# Minibinder variants against a Sulfolobaceae DUF3211 protein

The target was a DUF3211 domain-containing protein from the archaeal family Sulfolobaceae, possibly a single domain of it. Its site combined a strand-and-loop segment with a nearby helix rich in phenylalanine.

Target sequence: MLVEKDVRISHEWNAIIEILSDPYFTLPRLFPPIKKVNRNGESFECEGKFVGMRFTMRGNIYRSTDLITFIFSLRAGGGLGNGKLMINSESEVLKLIFSYEGWMNRFSKTFFMSKWFDNFAKNLNEEIRLERIRRKI

Starting minibinder, 72 residues: MLEEAVEMLTPEEKKIFEKFLRDNNLENWKDLPEEEAIARIFNAFEKPKDERQFKVIAKLLIAFSALEEAAQ

Computed backbone of the complex, before any changes:
């Protein structure tokens, strides 16, 4: 699948890259089935449950001047998956670009992804504001 | 929670669900642990041959997801 979402953002990029590159912040907020995140440097692992089925994820975080990328593999009892989330900065707009293949591809695309991305985008400016207060940045 | 989700289907949707179970040798689903039953239903569903079956199973899994969230 491919999902794209543009978000008008009212925060400076230095704050955005710090907060959104943190898998503890971004991944459970964008993908509610993700219940637990562990980070080790630029690597991360996730655990979750979707429609009663447990899954795990393992991946890496990449950052550049205007881009955040999460690359991961997914493992569930019913199959495997591979995905990439890119968060690209263009002026006052963030472009969210998600590609995924494998376990739950058609079902999650058809019934969940649009809602998840819309909810994440709708709440993002306020969630970043609160997180900046919490981190004192 | 899977049985409760099945009961939320209409009578017509239940007939389609029963055909899906027969087509995939899953008629014993109530005898399985819930997570195993769901996993087998989903694995058979991922390769739909019948669009009506796809829609009914998708509705069932969405209903189950909603019940699971309410229980948390």
């Amino acid at each position: 699948m491919l999902v794209e979402k543009d978000v008008r953002i009212s925060h400076e990029w230095n704050a955005i890259i710090e907060i959104l590159s943190d898998p503890y912040f971004t991944l459970p907020r964008l993908f509610p089935p993700i219940k637990k995140v562990n980070r080790n440097g630029e690597s991360f692992e996730c655990e979750g449950k979707f429609v009663g089925m447990r899954f795990t994820m393992r991946g890496n975080i990449y950052r550049s001047t205007d881009l955040i990328t999460f690359i991961f593999s997914l493992r569930a009892g019913g199959g495997l998956g591979n995905g990439k989330l890119m968060i690209n900065s263009e002026s006052e707009v963030l472009k969210l670009i998600f590609s995924y293949e494998g376990w739950m591809n058609r079902f999650s695309k058809t019934f969940f992804m649009s809602k998840w991305f819309d909810n994440f985008a709708k709440n993002l400016n306020e969630e970043i504001r609160l997180e900046r207060i919490r981190r004192k940045i | 929670m899977l049985e409760e989700a099945v009961e939320m289907l209409t009578p017509e949707e239940k007939k389609i669900f029963e055909k899906f179970l027969r087509d995939n040798n899953l008629e014993n689903w109530k005898d399985l642990p819930e997570e195993e039953a769901i996993a087998r239903i989903f694995n058979a569903f991922e390769k739909p041959k019948d669009e009506r079956q796809f829609k009914v199973i998708a509705k069932l899994l969405i209903a189950f997801s909603a019940l699971e969230e309410a229980a948390q």

The binder's third and fourth helices faced target residues Lys49 to Arg54 and Gly102 to Phe112. All structures and binding effects were model predictions, and experiments might show otherwise. Each design made one replacement in the parent sequence, meaning the best binder up to that point.

## 1. Glu35Tyr

Binder Glu35, in helix 3, formed a salt bridge with target Arg54. Under Glu35Tyr, predicted affinity went down, and the replacement was dropped. The complex could not be modelled reliably, but losing the charge pair was a plausible cause.

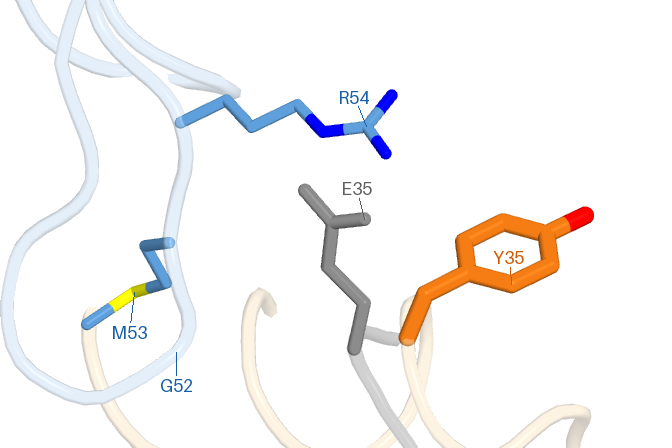
Glu35Tyr beside target Gly52, Met53 and Arg54, with the old side chain gray, the new one orange and target residues blue. In every panel, a dashed line is a polar contact in that particular model; the description keeps to bonds found in a majority of the models.

## 2. Glu35Asp

This replacement shortened the acid paired with target Arg54. The edited binder was predicted to bind less strongly, so Glu35 stayed. Its placement was uncertain, though aspartate may have lacked the reach for the salt bridge.

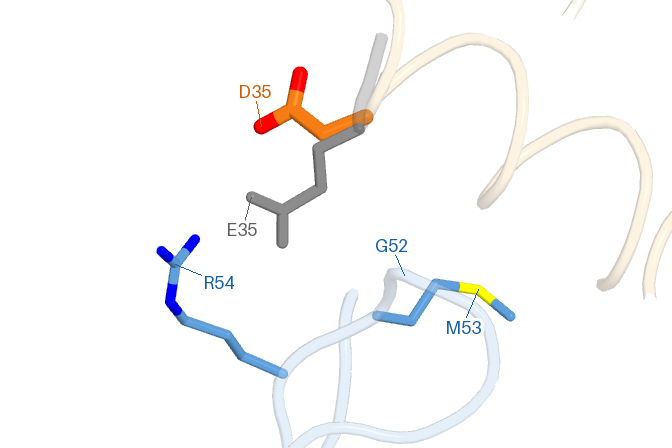
Glu35Asp beside target Gly52, Met53 and Arg54.

## 3. Leu61Ile

Binder Leu61, in helix 4, lay against target Val51 and Phe107. With Leu61Ile made, the binder was expected to bind worse and was set aside. No dependable structure emerged. Branching next to the backbone may have suited this helical position poorly.

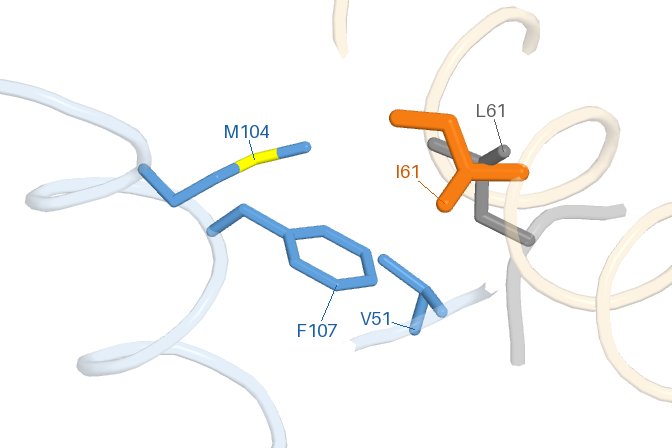
Leu61Ile with target Val51, Met104 and Phe107.

## 4. Leu61Tyr

Tyrosine replaced the same leucine between target Val51 and Phe107. Computed affinity fell, and the parent sequence stood. The binding geometry was unresolved, but a rigid ring with a polar tip may have fitted this hydrophobic space badly.

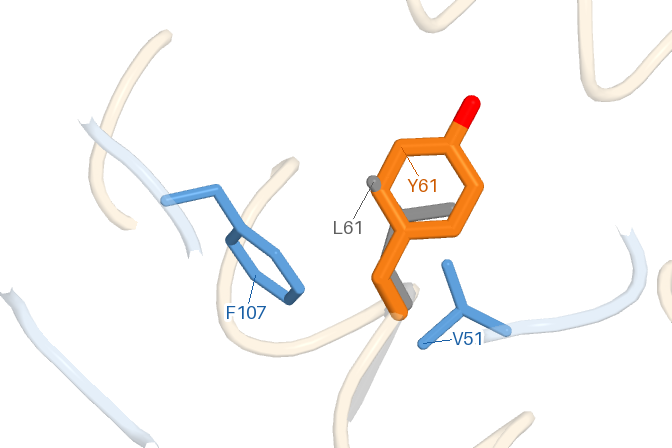
Leu61Tyr with target Val51 and Phe107.

## 5. Leu61Met

Methionine took the place of the leucine touching target Val51 and Phe107. This design was predicted to bind more strongly and became the parent sequence.

Met61 kept both contacts and added target Met104. Binder Ile38 shifted from target Met53 to Gly52, binder Phe42 exchanged target Met104 for Val51, and binder Asn43 reached target Gly78. A flexible, unbranched chain probably fitted where leucine, isoleucine and tyrosine adapted less well.

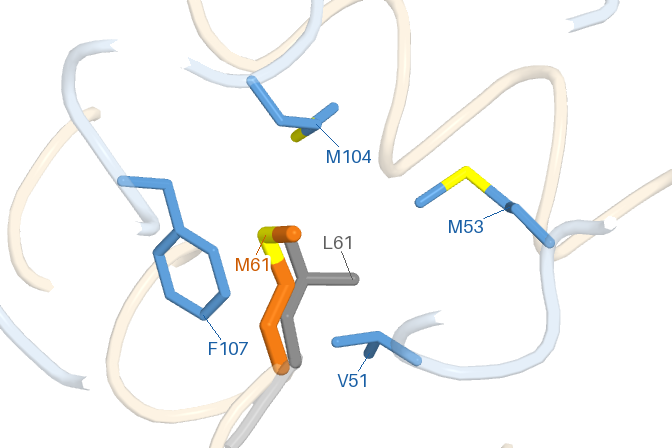
Leu61Met with target Val51, Met53, Met104 and Phe107.

## 6. Phe42Tyr

Binder Phe42, in helix 3, rested on target Val51 and Met53. With a hydroxyl added to its ring, the binder was predicted to bind far worse, so phenylalanine stayed.

Tyr42 kept those contacts, touched target Met104 and hydrogen-bonded to the target Val51 backbone. Among other shifts, however, binder Asn43 lost its contact with target Gly78 and its hydrogen bond to target Trp103. Accommodating the hydroxyl may have cost more than the new bond returned.

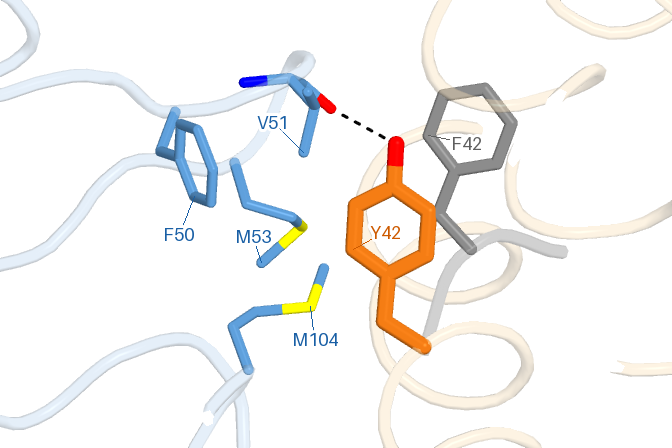
Phe42Tyr with target Phe50, Val51, Met53 and Met104.

## 7. Glu46Met

Binder Glu46, in helix 3, leaned on target Met104. Under Glu46Met, modelled affinity went down, and the replacement was discarded. Methionine made the same contact, which left the result unexplained. One possibility was that a carboxylate better suited the backbone amides at the start of the target helix.

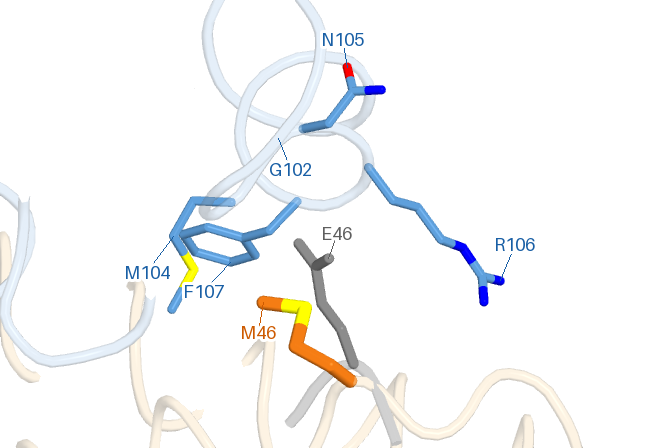
Glu46Met with target Gly102, Met104, Asn105, Arg106 and Phe107.

## 8. Phe45Gly

Binder Phe45, in helix 3, sat against target Phe107. With glycine there, the binder was predicted to bind more strongly, and the replacement was carried forward.

Gly45 only grazed target Phe107, while binder Glu46, Phe54 and Ile57 closed around that ring. Binder Asn43, Met61 and Ile62 lost contact with target Gly78, Met104 and Phe107, respectively. Removing the bulky side chain seemingly let the target ring settle among other partners.

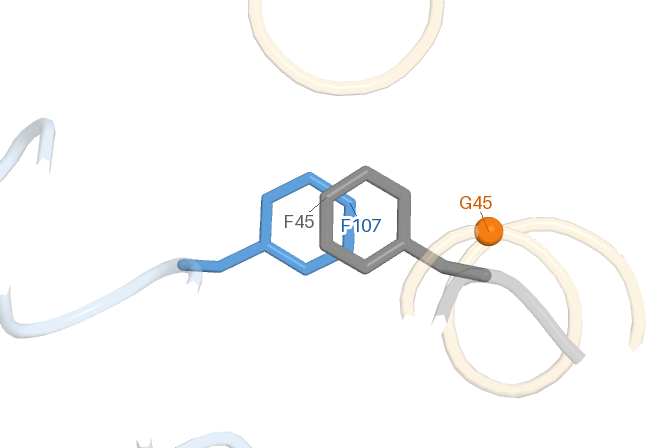
Phe45Gly beside target Phe107.

## 9. Pro48Thr

Binder Pro48, in the loop between helices 3 and 4, had no consistent target contact. Once Pro48Thr was made, the binder was expected to bind better, and it became the parent sequence.

The backbones of binder Thr48 and Glu46 both hydrogen-bonded to target Arg106. Glu46 also lay against that arginine, while giving up a hydrogen bond to the target Met104 backbone. Release from proline's constraint may have let the loop orient its backbone toward the target.

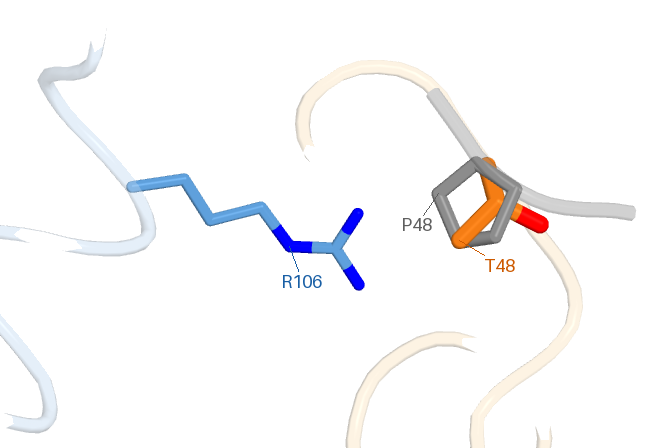
Pro48Thr beside target Arg106.

## 10. Ile38Met

Binder Ile38, in helix 3, covered target Gly52. Under Ile38Met, predicted affinity dropped, so isoleucine was retained. Methionine only brushed target Val51, Gly52 and Met53, suggesting that the compact side chain sat more firmly on this loop.

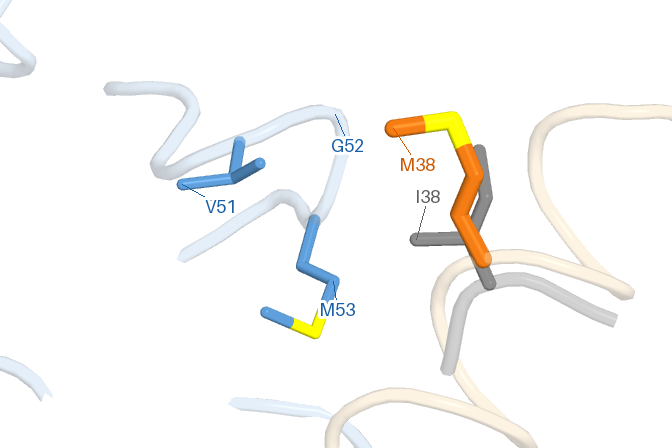
Ile38Met with target Val51, Gly52 and Met53.

## 11. Ala58Gly

Binder Ala58, in helix 4, touched target Phe107 and Phe111. Without its methyl group, the binder was computed to bind more strongly, and Gly58 joined the parent sequence.

Glycine hardly met either ring, but binder Phe54 gained target Thr110 and binder Met61 gained target Phe112. The extra room probably allowed a closer fit, outweighing glycine's usual cost to a helix.

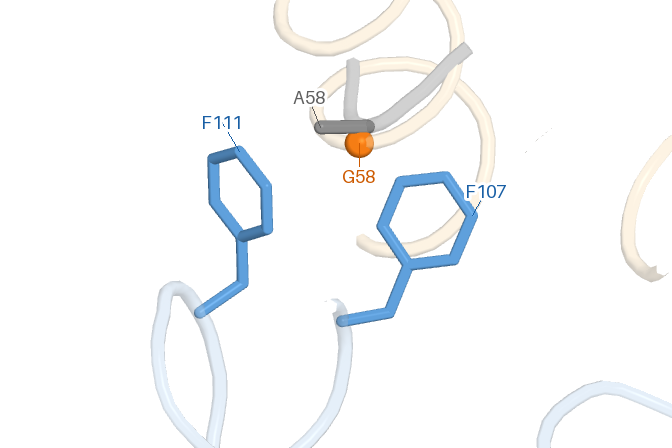
Ala58Gly with target Phe107 and Phe111.

## 12. Glu51Trp

Binder Glu51, in helix 4, formed a salt bridge with target Arg106. With tryptophan there, the binder was predicted to bind about equally well, and the parent sequence stood. Trp51 found no lasting partner, so the bridge apparently contributed little.

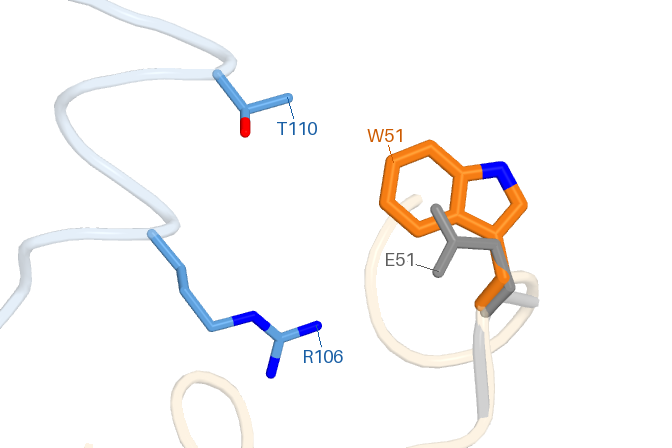
Glu51Trp with target Arg106 and Thr110.

## 13. Glu35Asp

In the current parent sequence, binder Glu35 only skimmed target Gly52 and Arg54. Under Glu35Asp, predicted affinity held roughly steady, and the replacement was not kept. Aspartate made no stable contact. Unlike in design 2, there was no salt bridge to lose, which probably explained the difference.

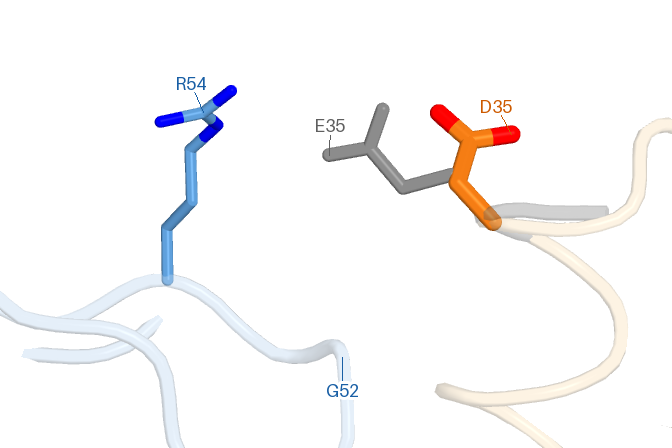
Glu35Asp with target Gly52 and Arg54.

## 14. Ile62Lys

Binder Ile62, in helix 4, rested against target Phe111. Edited to lysine, the binder was expected to bind about as strongly, and Ile62 stayed. Lysine preserved the contact, presumably through the hydrocarbon part of its chain.

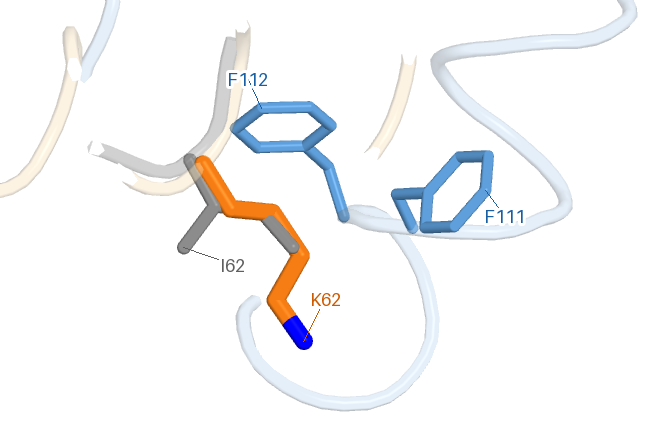
Ile62Lys with target Phe111 and Phe112.

## 15. Lys55Glu

Binder Lys55, in helix 4, made only glancing contact with target Phe111. With the charge reversed, the binder was predicted to bind about equally well, leaving the parent sequence unchanged. Glutamate was just as peripheral, suggesting that charge mattered little here.

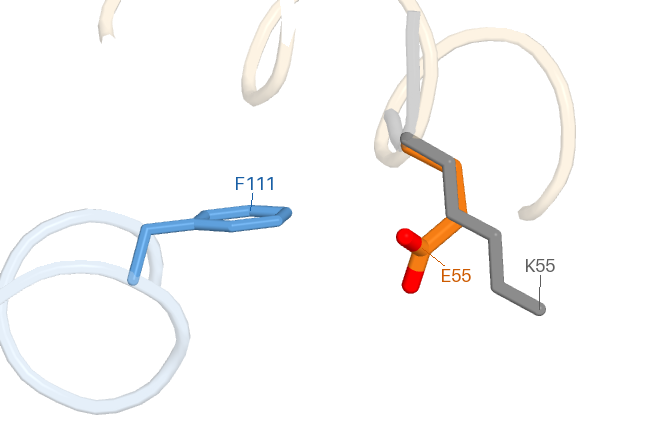
Lys55Glu beside target Phe111.

## 16. Phe64Tyr

Binder Phe64, in helix 4, lay over target Val51 and Gly52. Under Phe64Tyr, computed affinity stayed about level, and phenylalanine was retained. Tyrosine kept both contacts, and its hydroxyl presumably had more room here than at binder position 42.

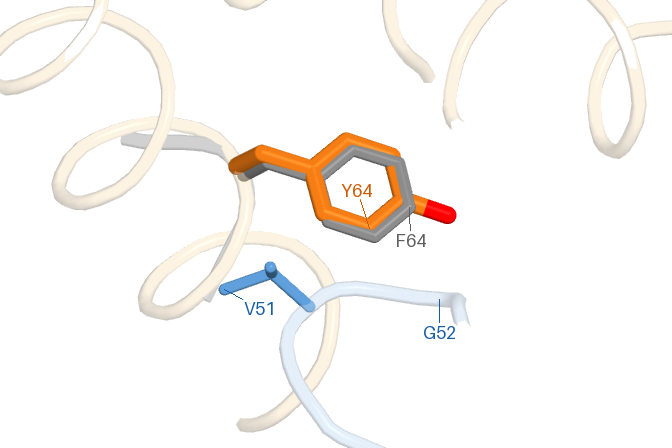
Phe64Tyr with target Val51 and Gly52.

## 17. Ile62Phe

An aromatic ring replaced the binder isoleucine that touched target Phe111. This design was predicted to bind less strongly and was dropped. Phe62 made only faint contact with target Phe111, Phe112 and Lys115. The rigid ring probably could not settle as isoleucine and lysine had.

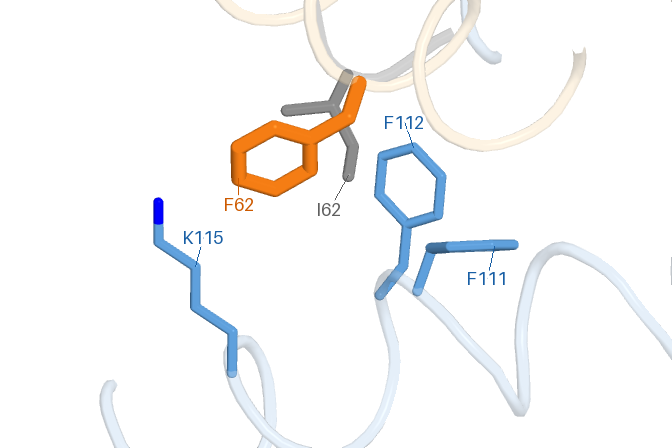
Ile62Phe with target Phe111, Phe112 and Lys115.

## The best design and what the target wanted

The best design carried Phe45Gly+Pro48Thr+Ala58Gly+Leu61Met. It was predicted to bind far better than the start, with a confidently modelled interface.

Final sequence: MLEEAVEMLTPEEKKIFEKFLRDNNLENWKDLPEEEAIARIFNAGEKTKDERQFKVIGKLMIAFSALEEAAQ

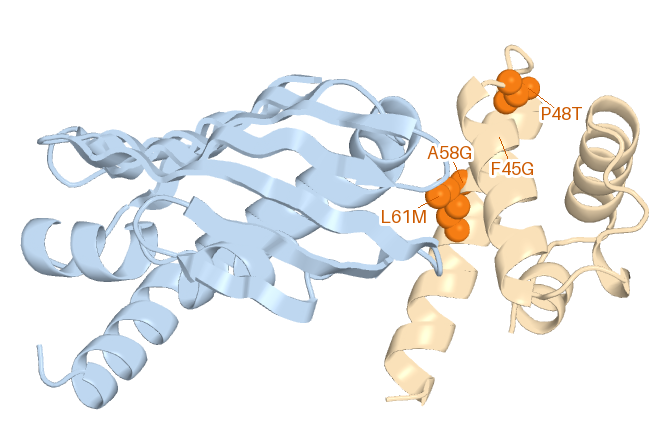
The final complex, with the target pale blue, the binder pale orange and side chains that differ from the start as orange spheres.

The predictions favored a hydrophobic binder face spanning both parts of the site. Flexible Met61 linked target Phe50 and Val51 with Phe107 and Phe112. On the binder, compact Ile38, hydroxyl-free Phe42 and an aromatic ring at 64 covered target Val51 to Met53. Binder Phe54, Ile57 and Ile62 met the target helix, with glycines at 45 and 58 apparently making room for its rings.

The favored polar contacts relied largely on backbone groups. Binder Glu46 hydrogen-bonded to the backbone of target Asn105, Arg106 and Phe107, while the binder backbone at 46 and Thr48 held target Arg106. Binder Asn43 and Glu68 bonded to target Trp103 and the Gly52 backbone, respectively, though neither was varied. Binder positions 51 and 55 tolerated the replacements tried, as did 35 once its salt bridge had gone.

In the binder, the predictions argued against isoleucine or tyrosine at 61, methionine at 38 or 46, phenylalanine at 62 and, above all, tyrosine at 42.